The target was a DUF1652 domain-containing protein from Pseudomonas.

Target sequence: MFLSALELRNIIESSFLPKRCQCTLTPELSMTIKVYSDRETDHLDLIKTGIDAKHLNGCREINELITELREDMQKRADVQPLHPDRKAL

Starting antibody Fv, numbered sequentially along its heavy (H:) and light (L:) chains: VH: QVQLVQSGAEVKKPGSSVKVSCKASGGSPDIIFLSWVRQAPGQGLEWMGGIFLVVGKANYAQKFQGRVTITADESSAYMELSSLRSEDTAVYYCATEGLDSSLSAFDYWGQGTLVTVSS VL: DIQMTQSPSTLSASVGDRVTITCRASQNIYNYLAWYQQKPGKAPNLLIYKASRLQTGVPSRFSGSGSGTEFTLTISSLQPDDLATYYCQQDYDNWTFGQGTKVEVK

This is the structural model for those sequences.
């Protein structure tokens, strides 16, 4: 993998600034991405689980992921935000 | 809203080096990877390499490995080409894929920087 | 490296003609192909991405088709503003450009 796990997480998390983004990665390279509301603590604007990070090794794959996540986040902004009491795994 | 502005034209002697800058504006989160592409007079486009801006990690085309160095700081990317030859006379572009609309192509280009290598 | 071969190298056509430019990849690149237009003294402009998707602001007379190893750019009715050199580019594995096709008006 050309990018280290830390480098990959830094790229992804930085792409959502100023929103707080938490990117976690298992030893099996399964990724979870949480993007938090900048207005309400505990509110998630987006959660995506089960992302296969084995193939996130180039600009194209990373751009496609981030673009998809931003689109998903916009769709959720047009609908109700995630319930405050629900936590994603 | 990515805007790429490059440094001015340069005239260089064979054997020297040139460093071209590219200033990105419109917000750092909208650019993940910035590339350098050159075009010799009357010739086609040639990808030289690029850099992940946040982590400063560069990827090079095999042809330029060992002669090109791509770096970046908070707002700009730089391409340095060493051991210049007359064949390196070209317009050098920075280019990037914006995160807002295009998934796999260069939709933002700098204005180009002419580098002339002559004795 | 993936080699991209365009044909023809130069094309002369009249205003109103249907123009077709082809691009071949040395291996399967799926739909990871873009087309650019470049006018003298200017940076390239993106026309088509993902083989067939039209970039915002590009006239609908431009279209792209193909997948795998063979791709086509079509201009349905050539206009004087379409005088340019056209490049294909793969982005499946790094970036490689075709040699270009210069379009001239008769």
């Amino acid at each position: 993998m050309f990018l280290s796990a830390l480098e990959l997480r830094n790229i992804i998390e930085s792409s959502f600034l100023p929103k707080r983004c938490q990117c976690t990665l298992t030893p099996e390279l399964s990724m979870t991405i949480k993007v938090y509301s900048d207005r309400e603590t505990d509110h998630l604007d987006l959660i995506k689980t089960g992302i296969d990070a084995k193939h996130l090794n180039g600009c194209r794959e990373i751009n496609e992921l981030i673009t998809e996540l931003r689109e998903d986040m916009q769709k959720r902004a047009d609908v109700q935000p995630l319930h405050p009491d629900r936590k994603a795994l | 809203q990515v805007q790429l502005v490059q440094s001015g034209a340069e005239v260089k002697k064979p054997g020297s080096s040139v460093k071209v800058s590219c200033k990105a504006s419109g917000g750092s989160p909208d650019i993940i990877f910035l590339s350098w592409v050159r075009q010799a007079p009357g010739q086609g486009l040639e990808w030289m390499g690029g850099i992940f801006l946040v982590v400063g990690k560069a990827n090079y085309a095999q042809k330029f490995q060992g002669r090109v160095t791509i770096t970046a700081d908070e707002s700009s990317a730089y391409m340095e080409l060493s051991s210049l030859r007359s064949e390196d006379t070209a317009v050098y572009y920075c280019a990037t894929e914006g995160l807002d609309s295009s998934l796999s192509a260069f939709d933002y280009w700098g204005q180009g920087t002419l580098v002339t290598v002559s004795s | 490296d993936i080699q991209m071969t365009q044909s023809p190298s130069t094309l002369s056509a009249s205003v109103g003609d249907r123009v077709t430019i082809t691009c071949r990849a040395s291996q399967n690149i799926y739909n990871y192909l873009a087309w650019y237009q470049q006018k003298p003294g200017k940076a390239p402009n993106l026309l088509i991405y993902k083989a067939s998707r039209l970039q915002t602001g590009v006239p609908s007379r431009f279209s792209g088709s193909g997948s795998g190893t063979e791709f086509t750019l079509t201009i349905s009715s050539l206009q004087p503003d379409d005088l340019a050199t056209y490049y294909c580019q793969q982005d499946y594995d790094n970036w490689t450009f075709g040699q270009g096709t210069k379009v001239e008006v008769k």

Every structure and binding effect described here was computed, and none was measured.

The first variant put serine in place of H:Pro29, a CDR-H1 residue with no lasting hold on the target. The swap is best thought of as neutral for predicted binding, and the starting design remained the baseline. Serine made no lasting contact either, and the loop apparently did not depend on proline's rigidity.

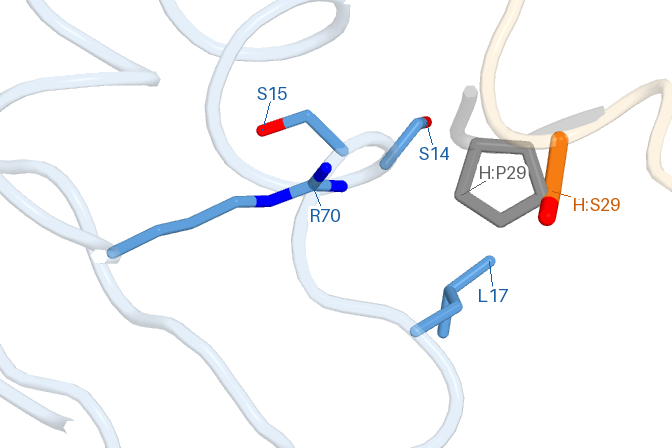
Serine in place of H:Pro29 near target Ser14, Ser15 and Arg70, with the old side chain gray, the new one orange and the target's residues blue. In every panel, a dashed line is a polar contact in that particular model; the text follows the consensus of the predictions, so the two can differ.

The next variant combined leucine in place of H:Phe52, tyrosine in place of H:Val55 and isoleucine in place of L:Tyr32. In CDR-H2, H:Phe52 had rested against Phe2, Leu3, Ile11, Cys59 and Ile62 (residues without a prefix are the target's), and H:Val55 against Glu7 and Ile11. L:Tyr32, in CDR-L1, had lain along Arg60 and hydrogen-bonded to it. After these swaps, the binder was predicted to hold the target far more loosely than the baseline did. It could not be placed reliably on the target. Losing both aromatic rings or crowding H:55 could have been responsible.

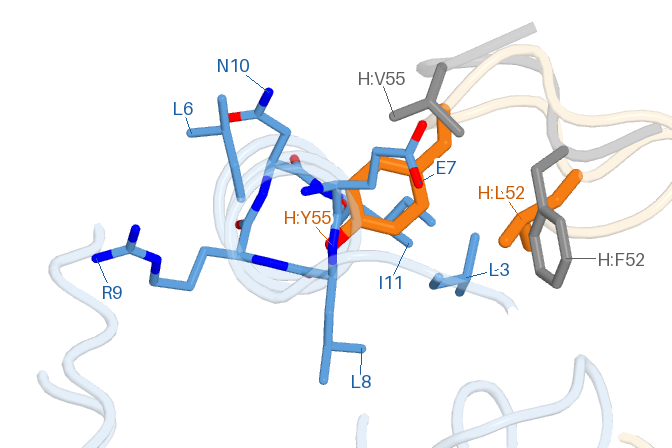
Leucine in place of H:Phe52 and tyrosine in place of H:Val55, overlaid on the baseline's pose near target Leu3, Glu7 and Ile11.

Arginine in place of H:Phe52 changed only the ring on that hydrophobic patch. Upon this swap, the modelled complex formed far less readily. No trustworthy arrangement emerged, probably because a flexible, charged side chain was a poor substitute for a flat ring among nonpolar neighbours.

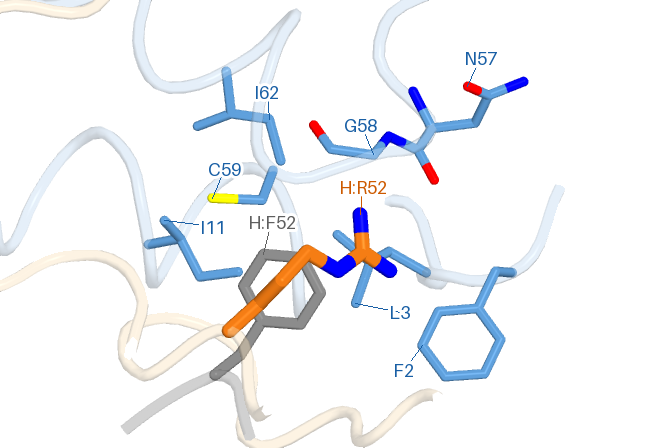
Arginine in place of H:Phe52, overlaid on the baseline's pose near target Phe2, Leu3, Ile11, Cys59 and Ile62.

Phenylalanine in place of L:Trp95 shrank a CDR-L3 ring that had leaned on Cys59. Following the swap, the target was predicted to be bound better, and this variant became the baseline. The new ring had no consistent contact with the target, so the contacts did not explain the gain. It may have fitted more easily among the antibody's own loops.

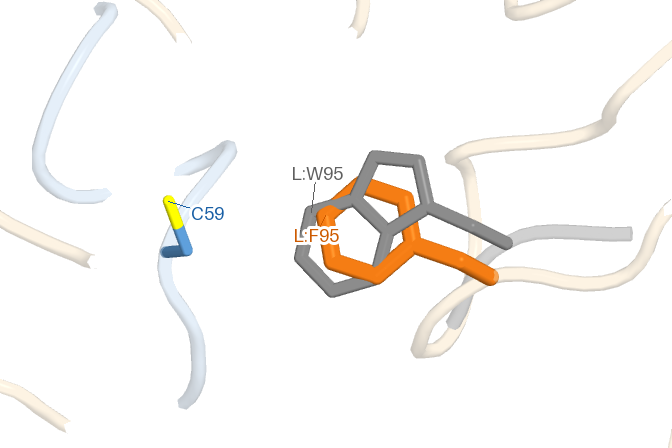
Phenylalanine in place of L:Trp95, beside target Cys59.

Lysine in place of H:Ser102 lengthened a CDR-H3 residue that had only grazed Thr67. With this swap, predicted affinity stayed about where it was, and the baseline was unchanged. The lysine lay against Thr67 and Glu71 and formed a salt bridge with the latter, while H:Lys57 lost its packing against Glu7. Salt bridges at an interface's edge compete with water, which may be why this one added little.

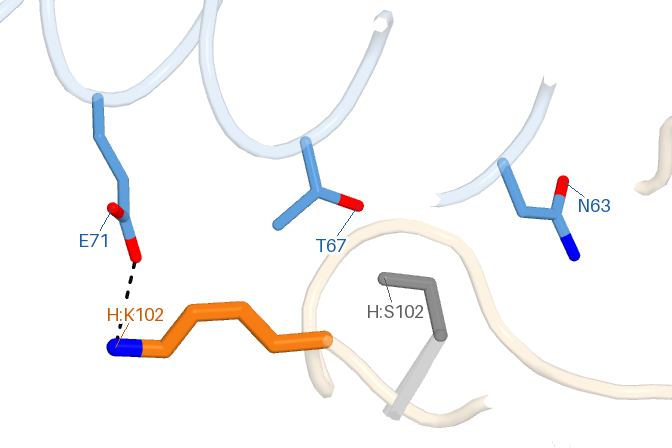
Lysine in place of H:Ser102, with target Asn63, Thr67 and Glu71.

Threonine in place of H:Ile32 came with isoleucine in place of H:Phe33 and histidine in place of H:Asn59. The old residues had touched Ile66, Cys59 and Phe2, respectively. As a result of the swaps, computed affinity decreased sharply. The model gave no dependable complex. Weaker nonpolar packing by CDR-H1 was a plausible cause, although the histidine could not be ruled out.

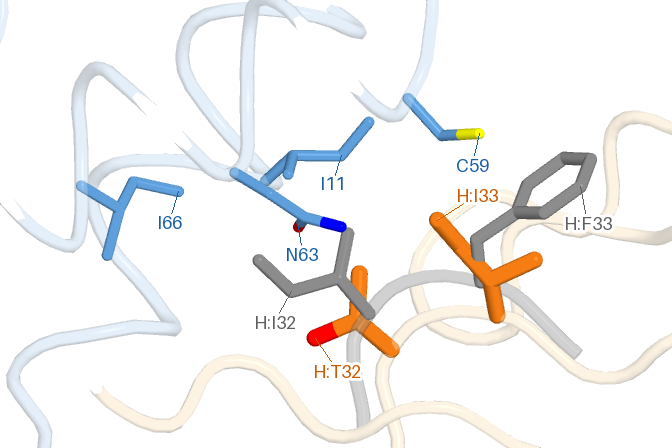
Threonine in place of H:Ile32 and isoleucine in place of H:Phe33, with target Ile11, Cys59, Asn63 and Ile66.

Another variant had phenylalanine in place of both H:Ile32 and H:Leu99, plus arginine in place of H:Ser102. H:Ile32 had met Ile66, H:Leu99 had lain across Asn63, Ile66 and Arg70, and H:Ser102 had brushed Thr67. The set amounted to a neutral change in predicted binding and was not kept.

H:Phe32 reached Ile11, Cys59, Ile62 and Asn63, H:Phe99 touched Ser15 and made a backbone hydrogen bond to Arg70, and H:Arg102 skimmed Glu71. However, the salt bridge from H:Asp30 to Arg70 disappeared, as did hydrogen bonds from L:Tyr32 and L:Asp91 to Arg60. Gains and losses may have cancelled.

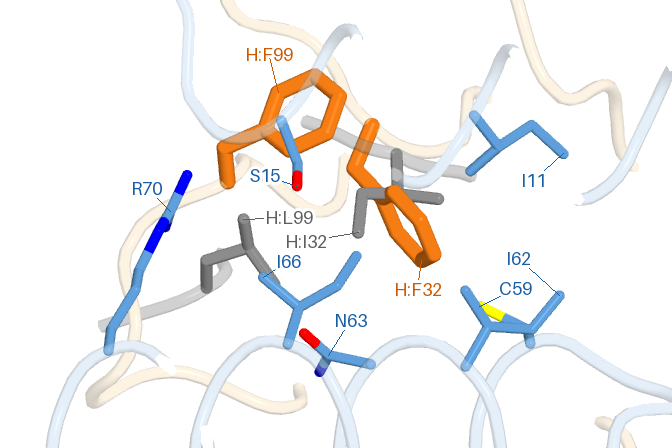
Phenylalanine in place of H:Ile32 and H:Leu99, with target Ile11, Ser15, Cys59, Ile62, Asn63 and Arg70.

Valine in place of H:Phe33, tryptophan in place of H:Leu99 and leucine in place of H:Ser102 altered the contacts with Cys59, with Asn63, Ile66 and Arg70, and with Thr67, respectively. After these swaps, the binder's modelled grip was much looser than the baseline's. Its position on the target was left uncertain. Removing the H:Phe33 ring was again a suspect, as was the bulk of tryptophan.

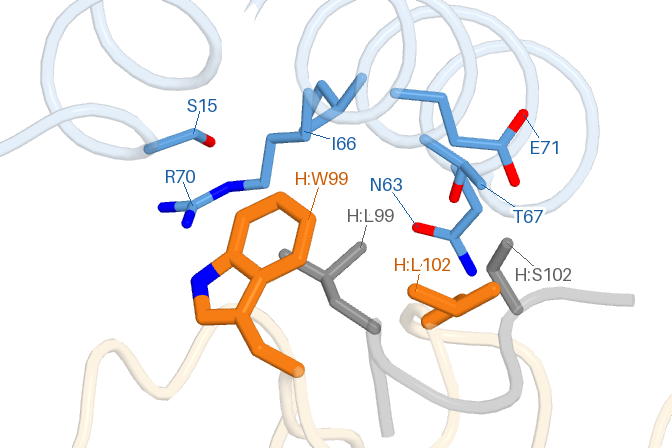
Tryptophan in place of H:Leu99 and leucine in place of H:Ser102, with target Asn63, Ile66, Thr67 and Arg70.

Phenylalanine in place of H:Lys57 replaced a CDR-H2 residue that had packed against Phe2 and Glu7, hydrogen-bonded to the Phe2 backbone and formed a salt bridge with Glu7. Upon this swap, the complex was predicted to form less readily. The ring settled against Met1 and Leu3, H:Asn59 also reached Met1, and H:Leu99 left Asn63. Packing on the target's probably mobile N-terminus seemed a poor trade for the lysine's polar bonds.

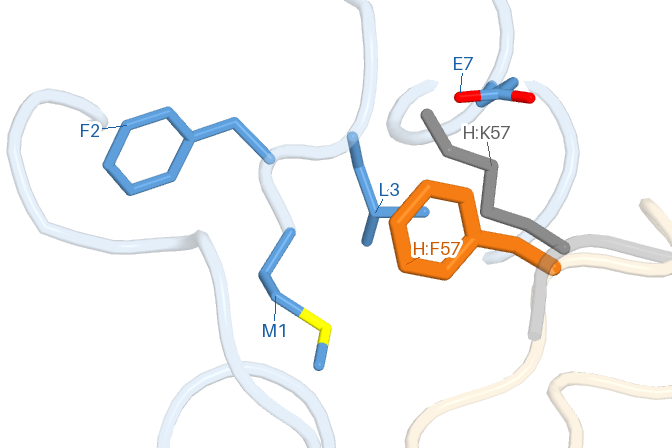
Phenylalanine in place of H:Lys57, with target Met1, Phe2, Leu3 and Glu7.

Within CDR-H3, phenylalanine in place of both H:Glu97 and H:Leu99 was joined by arginine in place of H:Ser102. The glutamate had hydrogen-bonded to Asn63, the leucine had covered Asn63, Ile66 and Arg70, and the serine had just reached Thr67. Following these swaps, the target was expected to be bound about as well as by the baseline, which stayed in place.

H:Phe97 lay against Cys59 and Asn63, and H:Arg102 against Thr67. H:Asp30 added packing with Arg70 and L:Phe95 met Cys59, but H:Phe99 had no stable contact. Closer packing around Cys59 may have been offset by the loss of the leucine's contacts.

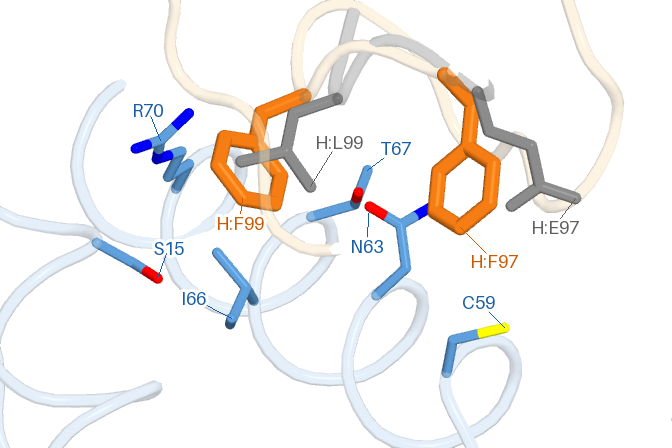
Phenylalanine in place of H:Leu99 and H:Glu97, with target Cys59, Asn63, Ile66 and Arg70.

Asparagine in place of H:Ile32, proline in place of H:Val55 and phenylalanine in place of L:Tyr92 were tested together. The isoleucine had touched Ile66, the valine Glu7 and Ile11, and the tyrosine, in CDR-L3, had made a backbone hydrogen bond to Arg60. With these swaps, predicted affinity fell steeply. No credible binding mode was found. Proline could have distorted CDR-H2, and asparagine put a polar group by a nonpolar surface, whereas a backbone bond should not have needed tyrosine's hydroxyl.

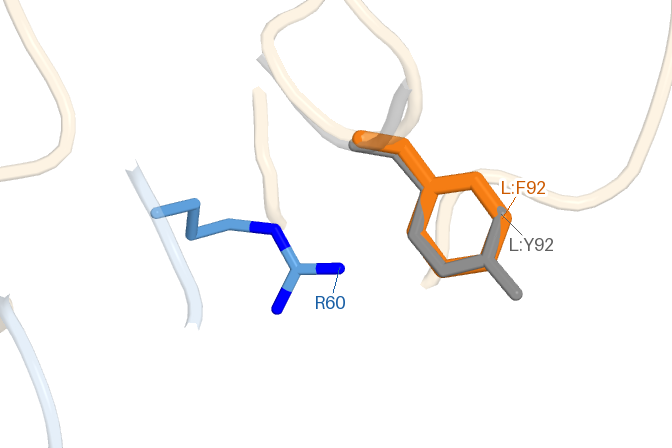
Phenylalanine in place of L:Tyr92, overlaid on the baseline's pose beside target Arg60.

Asparagine in place of H:Ile32, the neighbour of Ile66, was then tried alone. As a result, computed affinity decreased, though less than with the combined swaps. The asparagine only brushed Ile11 and Asn63. L:Tyr32 gained packing with Glu64 and L:Tyr92 with Arg60, but the hydrogen bond from L:Tyr32 to Arg60, the salt bridge from L:Lys50 to Glu64 and the packing of H:Lys57 against Glu7 were lost. H:32 appeared to need a nonpolar side chain.

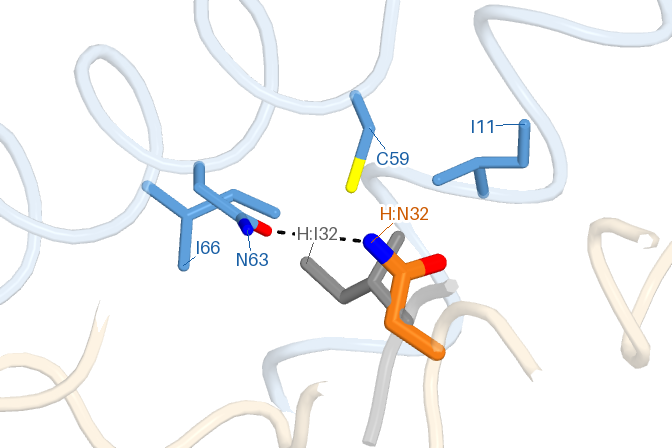
Asparagine in place of H:Ile32, with target Ile11, Cys59, Asn63 and Ile66.

Leucine in place of H:Ile32 came with phenylalanine in place of H:Glu97 and threonine in place of H:Asp100. The isoleucine had rested on Ile66, the glutamate had hydrogen-bonded to Asn63, and the aspartate had made no regular contact. The set counted as an upgrade to predicted binding and became the baseline.

H:Leu32 met Cys59, Ile62 and Asn63, H:Phe97 met Cys59 and Asn63, and H:Thr100 stayed clear. H:Val54 gained Ile11 and L:Phe95 gained Cys59, while L:Tyr32 and L:Asp91 lost their hydrogen bonds to Arg60. A fuller hydrophobic cluster around Cys59 was the likely benefit, but no swap could be credited alone, and H:Phe97 had already appeared in a neutral variant.

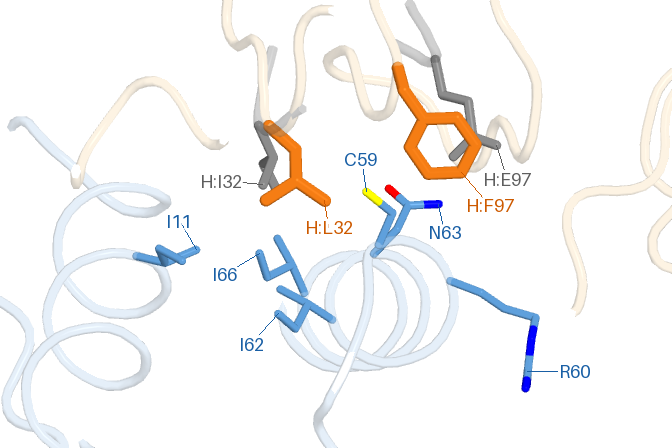
Leucine in place of H:Ile32 and phenylalanine in place of H:Glu97, with target Cys59, Ile62, Asn63 and Ile66.

The next variant had isoleucine in place of H:Leu32, tyrosine in place of H:Phe33 and glutamine in place of L:Tyr32. The leucine had touched Cys59, Ile62 and Asn63, and the phenylalanine Cys59. L:Tyr32 had lain against Arg60 and Glu64, hydrogen-bonding to the latter. After these swaps, the binder was predicted to hold on far more loosely than the baseline did.

H:Ile32 kept only Asn63, and H:Tyr33 still met Cys59. L:Gln32 hydrogen-bonded to Asn57 and Glu61, and L:Asp91 gained a salt bridge with Arg60. These polar links apparently could not make up for thinner packing, an added hydroxyl near Cys59, or both.

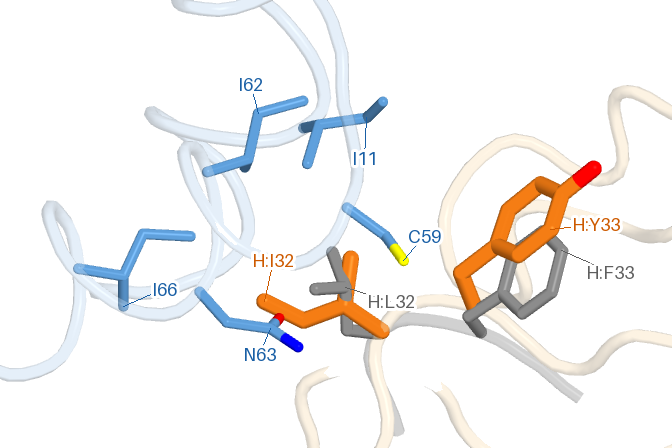
Isoleucine in place of H:Leu32 and tyrosine in place of H:Phe33, with target Cys59, Ile62 and Asn63.

Threonine in place of H:Leu53 changed a CDR-H2 residue that had not consistently reached the target. Upon this swap, the modelled complex formed about as readily, and the baseline stood. Threonine also stayed out of contact, which probably explained the indifference.

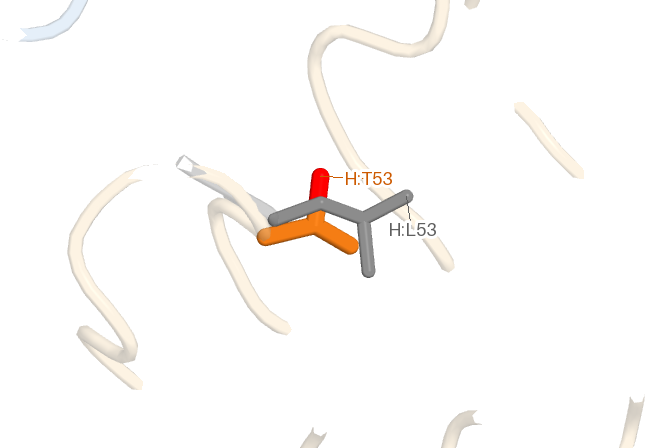
Threonine in place of H:Leu53, with no target residue close enough to be drawn.

Threonine in place of both H:Gly98 and H:Ser104 accompanied lysine in place of H:Ser101, all in CDR-H3. H:Gly98 and H:Ser104 had grazed Asn63, and H:Ser101 had no persistent contact. Following these swaps, the target was predicted to be bound better, and the variant was kept. H:Thr98 brushed Asn63, H:Lys101 Thr67, and H:Thr104 Arg60 and Asn63. Such light contacts hardly explained the gain, though the branched threonines may have steadied the loop.

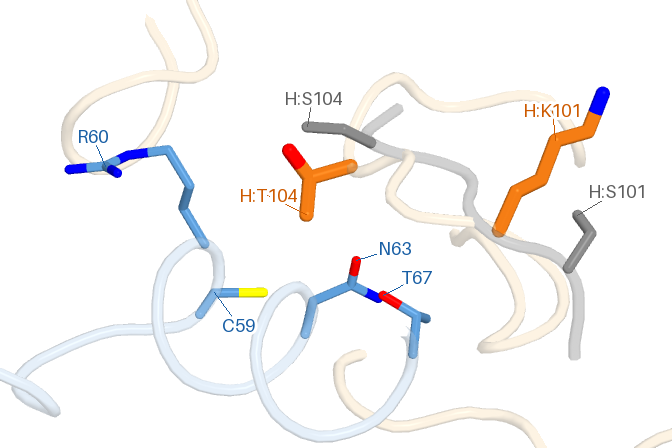
Lysine in place of H:Ser101 and threonine in place of H:Ser104, with target Arg60, Asn63 and Thr67.

That variant was the best overall, with a confidently modelled interface and far better predicted binding than the start. It carried H:Leu32, H:Phe97, H:Thr98, H:Thr100, H:Lys101, H:Thr104 and L:Phe95.

Final sequence: VH: QVQLVQSGAEVKKPGSSVKVSCKASGGSPDILFLSWVRQAPGQGLEWMGGIFLVVGKANYAQKFQGRVTITADESSAYMELSSLRSEDTAVYYCATFTLTKSLTAFDYWGQGTLVTVSS VL: DIQMTQSPSTLSASVGDRVTITCRASQNIYNYLAWYQQKPGKAPNLLIYKASRLQTGVPSRFSGSGSGTEFTLTISSLQPDDLATYYCQQDYDNFTFGQGTKVEVK

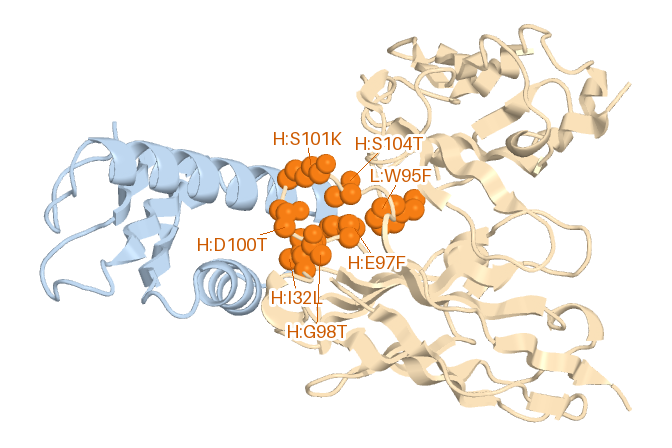
The whole final complex, with the target pale blue, the binder pale orange and the side chains that differ from the start as orange spheres.

The predictions favored nonpolar cover for the target's helical surface around Ile11, Cys59 and Ile62. H:Phe52 spanned that patch, H:Val54 and H:Val55 met Ile11, and H:Leu32, H:Phe33, H:Phe97 and L:Phe95 gathered around Cys59, with H:Leu99 alongside on Asn63 and Ile66. At the edges, they favored lysine at H:57 for Glu7. The best design also retained the salt bridge from H:Asp30 to Arg70, and L:Tyr32 against Arg60 and Glu64. Threonines at H:98 and H:104 and lysine at H:101 were favored as a group.

The clearest things to avoid were a charge such as arginine at H:52, a polar residue such as asparagine at H:32, and trading H:Lys57 for a ring. Every variant that replaced H:Phe33, H:Val55 or L:Tyr32 also had much weaker predicted binding, though always in company with other swaps. Serine at H:29, threonine at H:53 and an extra salt bridge from H:102 offered no predicted advantage.